Researcher: The site includes a phenylalanine just short of the target's C-terminus, a large ring on a loop beside the strands. The target is an RRM domain-containing protein from Agaricomycotina, and the binder is a nanobody, each numbered sequentially along its chain.

Target: MSFTQPNATLYVHNLNDKVKKEELRTQLYALFTTYGRVVDIVAMKGPRMRGQAFLVFADLAGATAALRACEGIVFYDKPMVRRRLMEFR

Starting nanobody: QVQLQESGGGLVQAGGSLRLSCAASGNIDSIYAMGWYRQAPGKEREFVAGIFFKYTSYADSVKGRFTISRDNAKNTVYLQMNSLKPEDTAVYYCAAADVLRNLNYWGQGTQVTVSS

The two are predicted to dock like this:
Amino acid sequence: MSFTQPNATLYVHNLNDKVKKEELRTQLYALFTTYGRVVDIVAMKGPRMRGQAFLVFADLAGATAALRACEGIVFYDKPMVRRRLMEFR
Amino acid sequence: QVQLQESGGGLVQAGGSLRLSCAASGNIDSIYAMGWYRQAPGKEREFVAGIFFKYTSYADSVKGRFTISRDNAKNTVYLQMNSLKPEDTAVYYCAAADVLRNLNYWGQGTQVTVSS
Repeated sequence: MSFTQPNATLYVHNLNDKVKKEELRTQLYALFTTYGRVVDIVAMKGPRMRGQAFLVFADLAGATAALRACEGIVFYDKPMVRRRLMEFR
Repeated sequence: QVQLQESGGGLVQAGGSLRLSCAASGNIDSIYAMGWYRQAPGKEREFVAGIFFKYTSYADSVKGRFTISRDNAKNTVYLQMNSLKPEDTAVYYCAAADVLRNLNYWGQGTQVTVSS
């Protein structure tokens, strides 16, 4: 199985930033683990990175399934926007 | 925007070592990954190594010989290149990926030449 970062990672944004980070992490894990093995959920610091997270999957298949399955899902009253990260080309 | 400055290239004999540096400056708060690519004359640019949060990734051709690392205080990424081979001869480019702008930045490149 390939650890192909970042293409096995989903970037999600438009998350409700009034939800505590620990709760957000727990609920994101619960949602996305149904599509594949979630290795990590990370976020960047800084004011422009609020409401955003990176979902690191163990493999591309899980990330791809999650990308397709979660289109337009409402999460804590906000429609979640997500995409797979670009590879370095 | 974002500026990437490579350094550390040069001429080295096979079996030798070099350490490349890439200093990032500007609006770097949304840079989520940095890495190295290389391009030999007449060939396509190829991935060498990357760092993404605490994770690292390497091309098969350099695994075990090259190590990527980061100094967050200096906003600098390093490529330690050991056991260099003539086929490692290339221009090495630093790249950085910006999640908010959904684009990559590139440095000007630094030449690495490995002689027999």

Modeller: All structures and binding effects here are computed predictions, not measurements. Each round mutates the template, the best design so far, and is compared with it.

Researcher: Is binding impaired by L100→A in CDR3?

Modeller: Yes, it is predicted to be. The leucine packs against target R48 and M49, while alanine keeps no steady contact, probably because it is too short. The template stays.

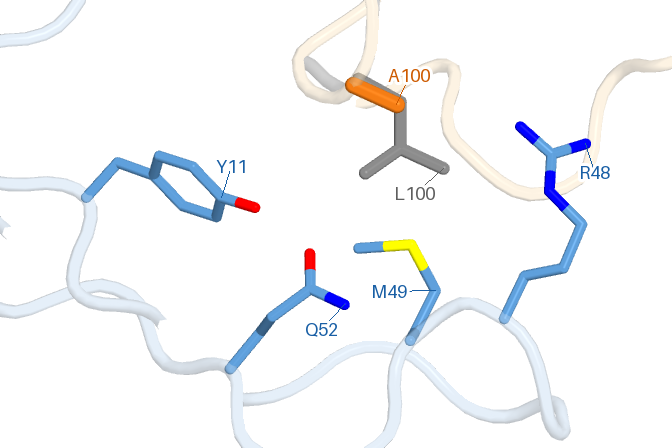
L100→A near target R48 and M49, with the old side chain gray, the new one orange and target residues blue. These views use one predicted model apiece and draw its polar contacts as dashes; a bond that most other predictions lack is treated as absent in the text.

Researcher: How does D29→S/V99→P alter the interaction?

Modeller: The predicted interaction is greatly diminished, with no reliable pose. In the template, CDR1's D29 forms a salt bridge with target R48. CDR3's V99 sits against target Y11, M49 and F54, its backbone hydrogen-bonded to R83. Serine lacks the charge and proline constrains the backbone, so either could be responsible.

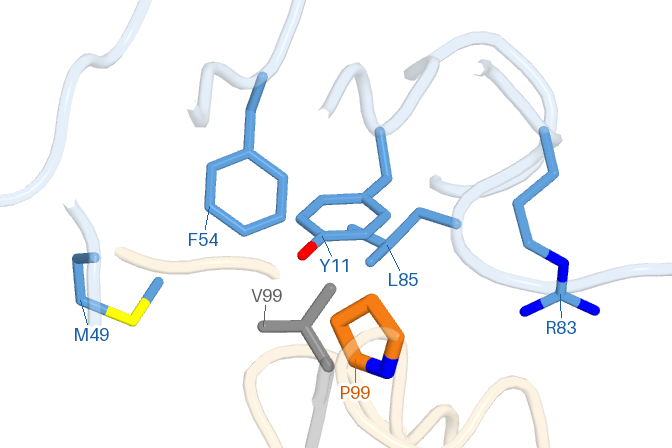
V99→P near target Y11, M49, F54 and R83.

Researcher: In which direction does D29→S/A97→S/L100→P/N102→G push binding?

Modeller: Sharply downward in the prediction, and the pose shifts. S29 keeps only a hydrogen bond to target R48, and S97 trades target F88 for the backbone of L85. P100 touches target M49 but loses R48, while G102 gives up the asparagine's hydrogen bond to target R83.

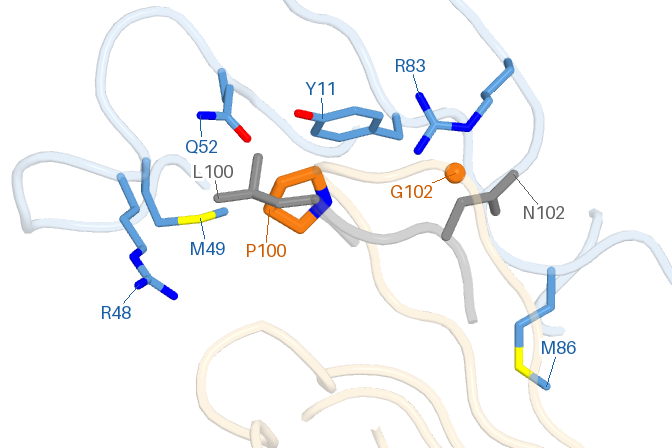
L100→P/N102→G near target R48, M49, R83 and M86.

Researcher: Does I31→S/K54→L/N102→D/N104→D weaken the interaction?

Modeller: Yes, it is predicted to weaken severely, and no pose is trustworthy. Binder I31 and N104 only graze the target, but K54 in CDR2 pairs with target D40, and N102 bonds to target R83. Losing that ion pair while adding two acids may be costly, though their effects can't be separated.

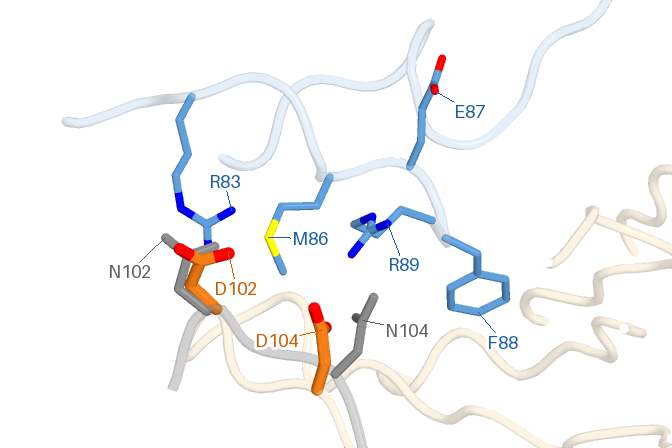
N102→D/N104→D laid onto the template's pose, near target R83, M86 and E87.

Researcher: Should I prioritize Y32→D/N104→D when choosing binders to make?

Modeller: No, predicted binding falls steeply, without a convincing pose. CDR1's Y32 lies against target F54 and L85, a hydrophobic surface that probably suits aspartate poorly. D104 could also be repelled by target E87.

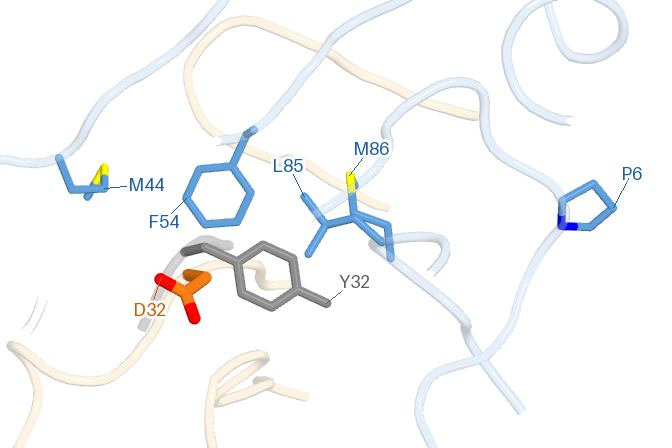
Y32→D near target M44, F54 and L85.

Researcher: Is binding impaired by D29→E/Y32→I/F52→N/L103→W?

Modeller: Yes, heavily, according to the prediction. I32 still finds hydrophobic partners, but N52 replaces the ring's packing against target P6, T9 and V56 with a hydrogen bond to T9, keeping L85. The pose moves, E29 scarcely reaches target R48, W103 finds no stable partner, and binder K54 loses its salt bridge.

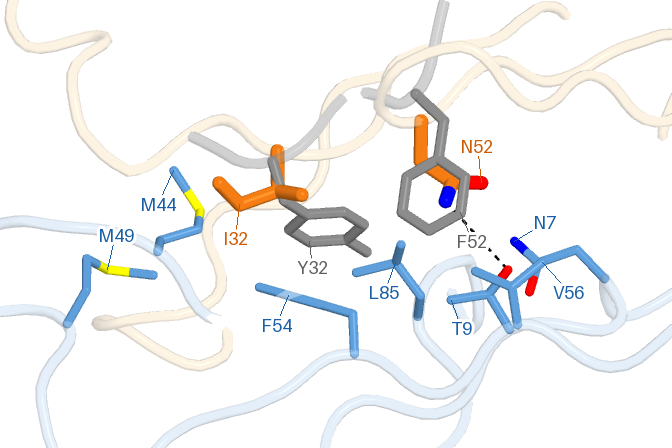
F52→N/Y32→I near target T9, M44, F54, V56 and L85.

Researcher: What does Y32→N/N102→R do to the interaction?

Modeller: It is greatly diminished in the model, which settles on no dependable pose. A small polar group replaces the ring against target F54 and L85, and an arginine replaces the partner of target R83. Lost packing and charge repulsion are both plausible. The starting design remains the template.

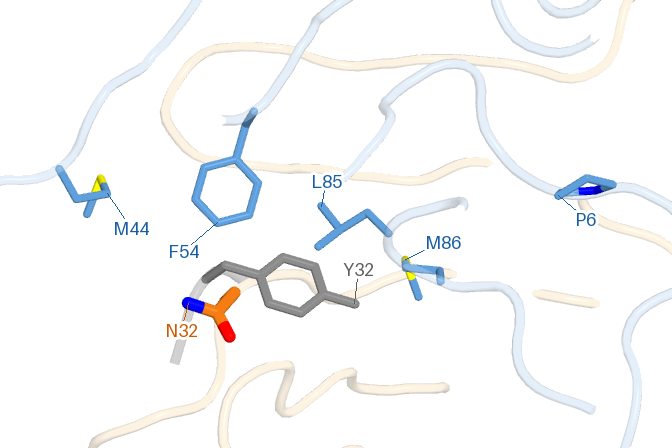
Y32→N near target F54, L85 and M86.

Researcher: Which way does D29→E/G50→V/F52→Y/Y55→F push binding?

Modeller: Upward, as predicted, and this becomes the template. The longer E29 keeps the salt bridge to target R48, bonds to its backbone and packs against G46 and M49. In CDR2, V50 rests on target F88, which glycine hardly reached. F55 exchanges a hydrogen bond to target D40 for packing against F3, V39, D40 and V56, while Y52 keeps only target P6. The added packing may explain the gain, but no single mutation can take the credit.

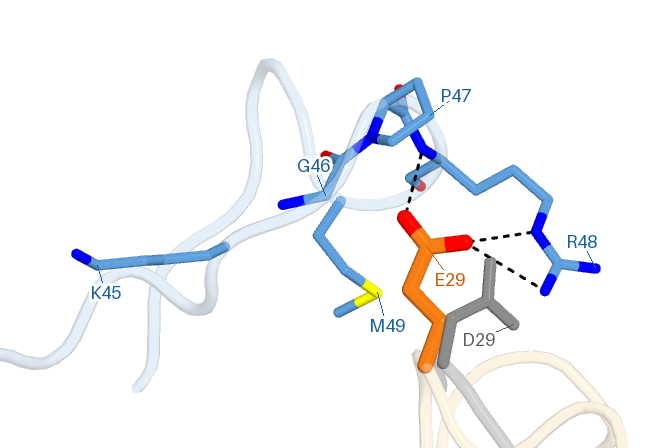
D29→E near target G46, R48 and M49.

Researcher: Does Y52→F/A97→E weaken the interaction?

Modeller: Yes, the predicted weakening is large. F52 returns to target T9, V56 and L85, and E97 leaves target F88 for a salt bridge with R83. Those look attractive, but the pose shifts and binder E29 loses its packing on target G46 and M49 and its backbone bond to R48. The new contacts may come at the expense of the overall fit.

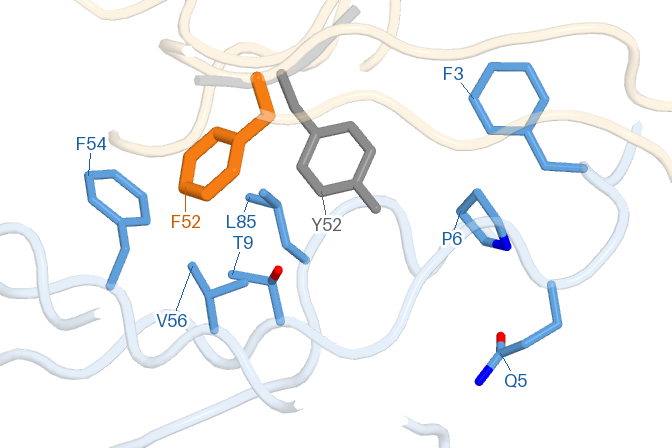
Y52→F near target P6, T9, V56 and L85.

Researcher: Should I prioritize S57→Y in CDR2?

Modeller: No particular reason on this template, since predicted binding is about unchanged. Serine bonds to the backbone of target F3 and touches T4. Tyrosine instead lies against target Q5, P6 and R89, hydrogen-bonding to R89. It looks like an even trade, and the template keeps serine.

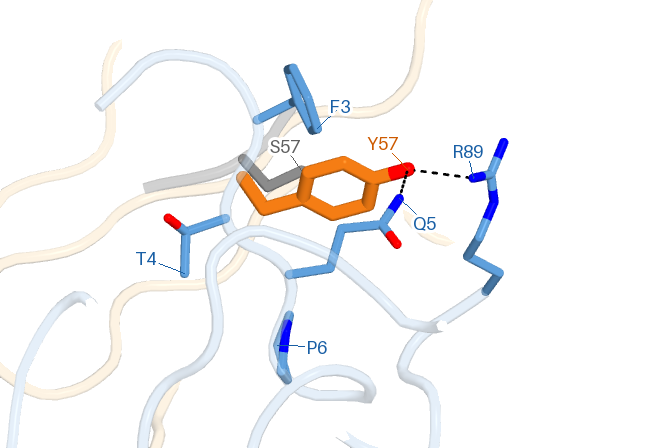
S57→Y near target F3, T4, Q5, P6 and R89.

Researcher: Is binding impaired by E29→F/Y52→F?

Modeller: Yes, severely in the prediction, with no credible pose. Phenylalanine at binder position 29 can neither pair with target R48 nor hydrogen-bond to its backbone. That is a likely cost, although Y52 also loses its hydroxyl near target P6.

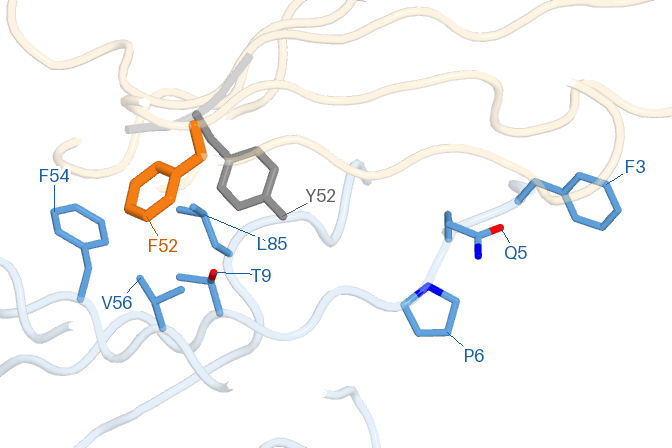
Y52→F near target Q5, P6 and T9.

Researcher: How does V99→W/L100→S change the interaction?

Modeller: The computed interaction is much diminished. W99 keeps valine's contacts and adds target M49 and Q52, but S100 abandons target R48 and M49, and binder E29 loses part of its hold on that loop. This fits the earlier cost of shortening L100, though the tryptophan's bulk may contribute.

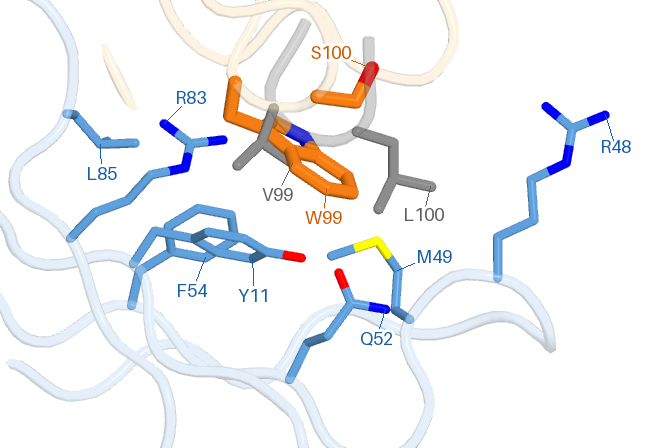
V99→W/L100→S near target Y11, R48, M49, Q52 and F54.

Researcher: In which direction does I31→E/Y32→R move binding?

Modeller: Far downward in the model, and the pose is uncertain. Binder I31 brushes target M44, while Y32 now covers target M44, F54 and L85 and bonds to the backbone of M86. Two charged side chains probably sit badly against this nonpolar patch.

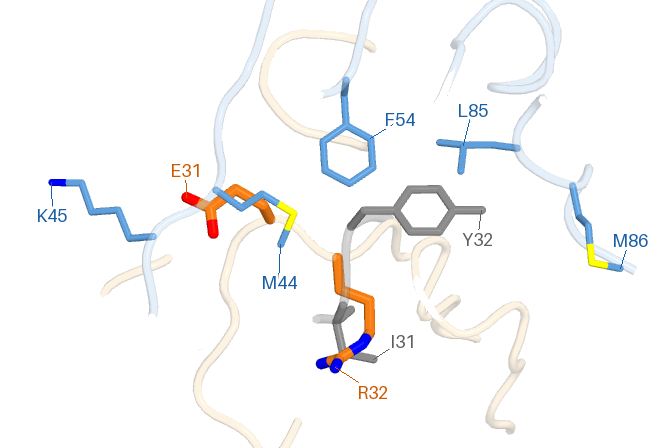
I31→E/Y32→R laid onto the template's pose, near target M44, F54 and L85.

Researcher: Does R101→L/N104→M weaken the interaction?

Modeller: No, it is predicted to tighten, and both mutations join the template. In CDR3, R101 places a positive charge near target R48, whereas leucine makes no lasting contact. M104 packs against target F88, which asparagine only skimmed. Less repulsion, better packing or both could account for it.

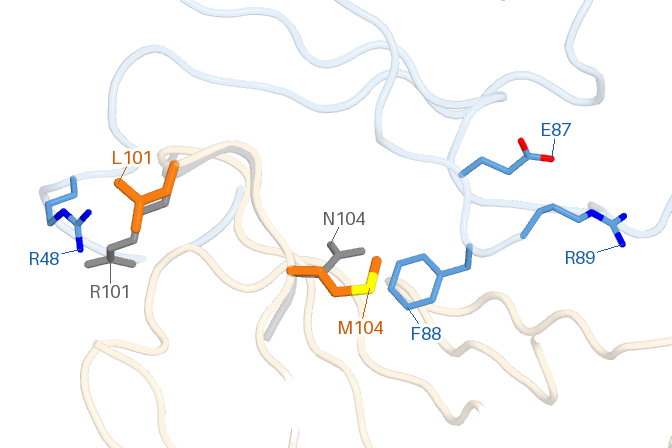
R101→L/N104→M near target R48 and F88.

Researcher: Should I prioritize E29→S/Y32→H/Y52→F/L100→P?

Modeller: No, expected binding drops sharply, leaving no reliable pose. Binder E29 and L100 both hold target R48 and M49, and Y32 covers the hydrophobic patch. Y52 now hydrogen-bonds to the backbone of target Q5, which phenylalanine's ring cannot do. With all four changed, the cause can't be assigned.

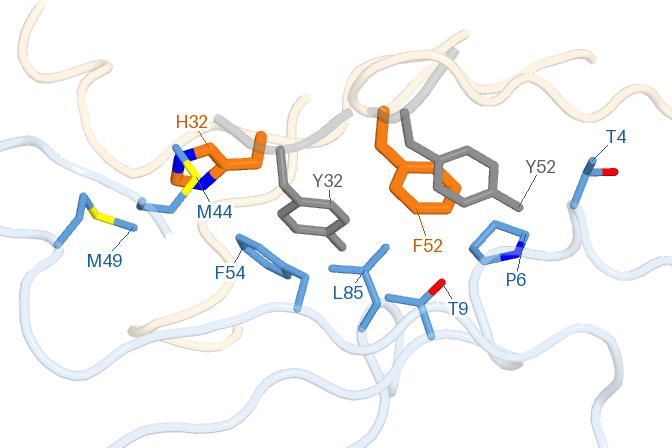
Y32→H/Y52→F near target P6, M44, F54 and L85.

Researcher: Is binding impaired by S57→Y on the current template?

Modeller: Not at all; predicted binding is enhanced, and the mutation is kept. Here serine only brushes target F3, T4 and Q5, while tyrosine packs against T4 and Q5, although binder Y32 loses its bond to target M86. Serine now seems to have less to give up, which may be why the same mutation was neutral earlier.

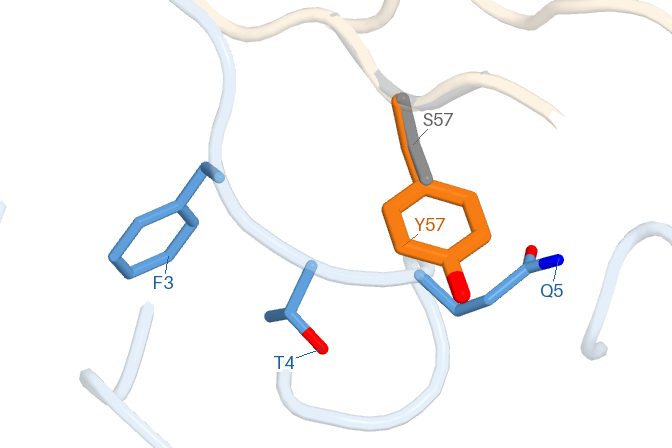
S57→Y near target F3, T4 and Q5.

Researcher: Which design comes out best overall?

Modeller: This last one, carrying D29→E/G50→V/F52→Y/Y55→F/S57→Y/R101→L/N104→M. It is predicted to bind far better than the start, with a confidently modelled interface.

Final nanobody: QVQLQESGGGLVQAGGSLRLSCAASGNIESIYAMGWYRQAPGKEREFVAVIYFKFTYYADSVKGRFTISRDNAKNTVYLQMNSLKPEDTAVYYCAAADVLLNLMYWGQGTQVTVSS

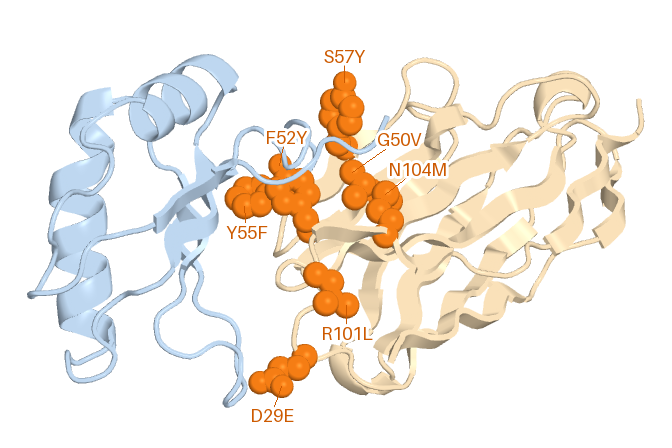
The final complex, with the target pale blue, the binder pale orange and side chains that differ from the start as orange spheres.

Researcher: So what does this target want from a binder?

Modeller: The predictions favor aromatic and aliphatic cover over its strands: binder Y32, F53 and V99 around target F54, and F55 against target F3, V39 and V56. Target F88 is surrounded by binder A33, V50, A97 and M104, plus framework Y37 and F47. The target's N-terminal loop takes tyrosines at binder positions 52 and 57, the first bonding to its backbone.

Around that packing, they favor an acid at binder position 29 and leucine at 100 for target R48, lysine at 54 for target D40, and asparagine at 102 for target R83. They argue against shortening binder L100 and, less directly, against replacing Y32, removing the acid at 29, or placing positive charge beside target R48. Most of these preferences come from combined mutations, so only the effects of L100→A and S57→Y stand on their own.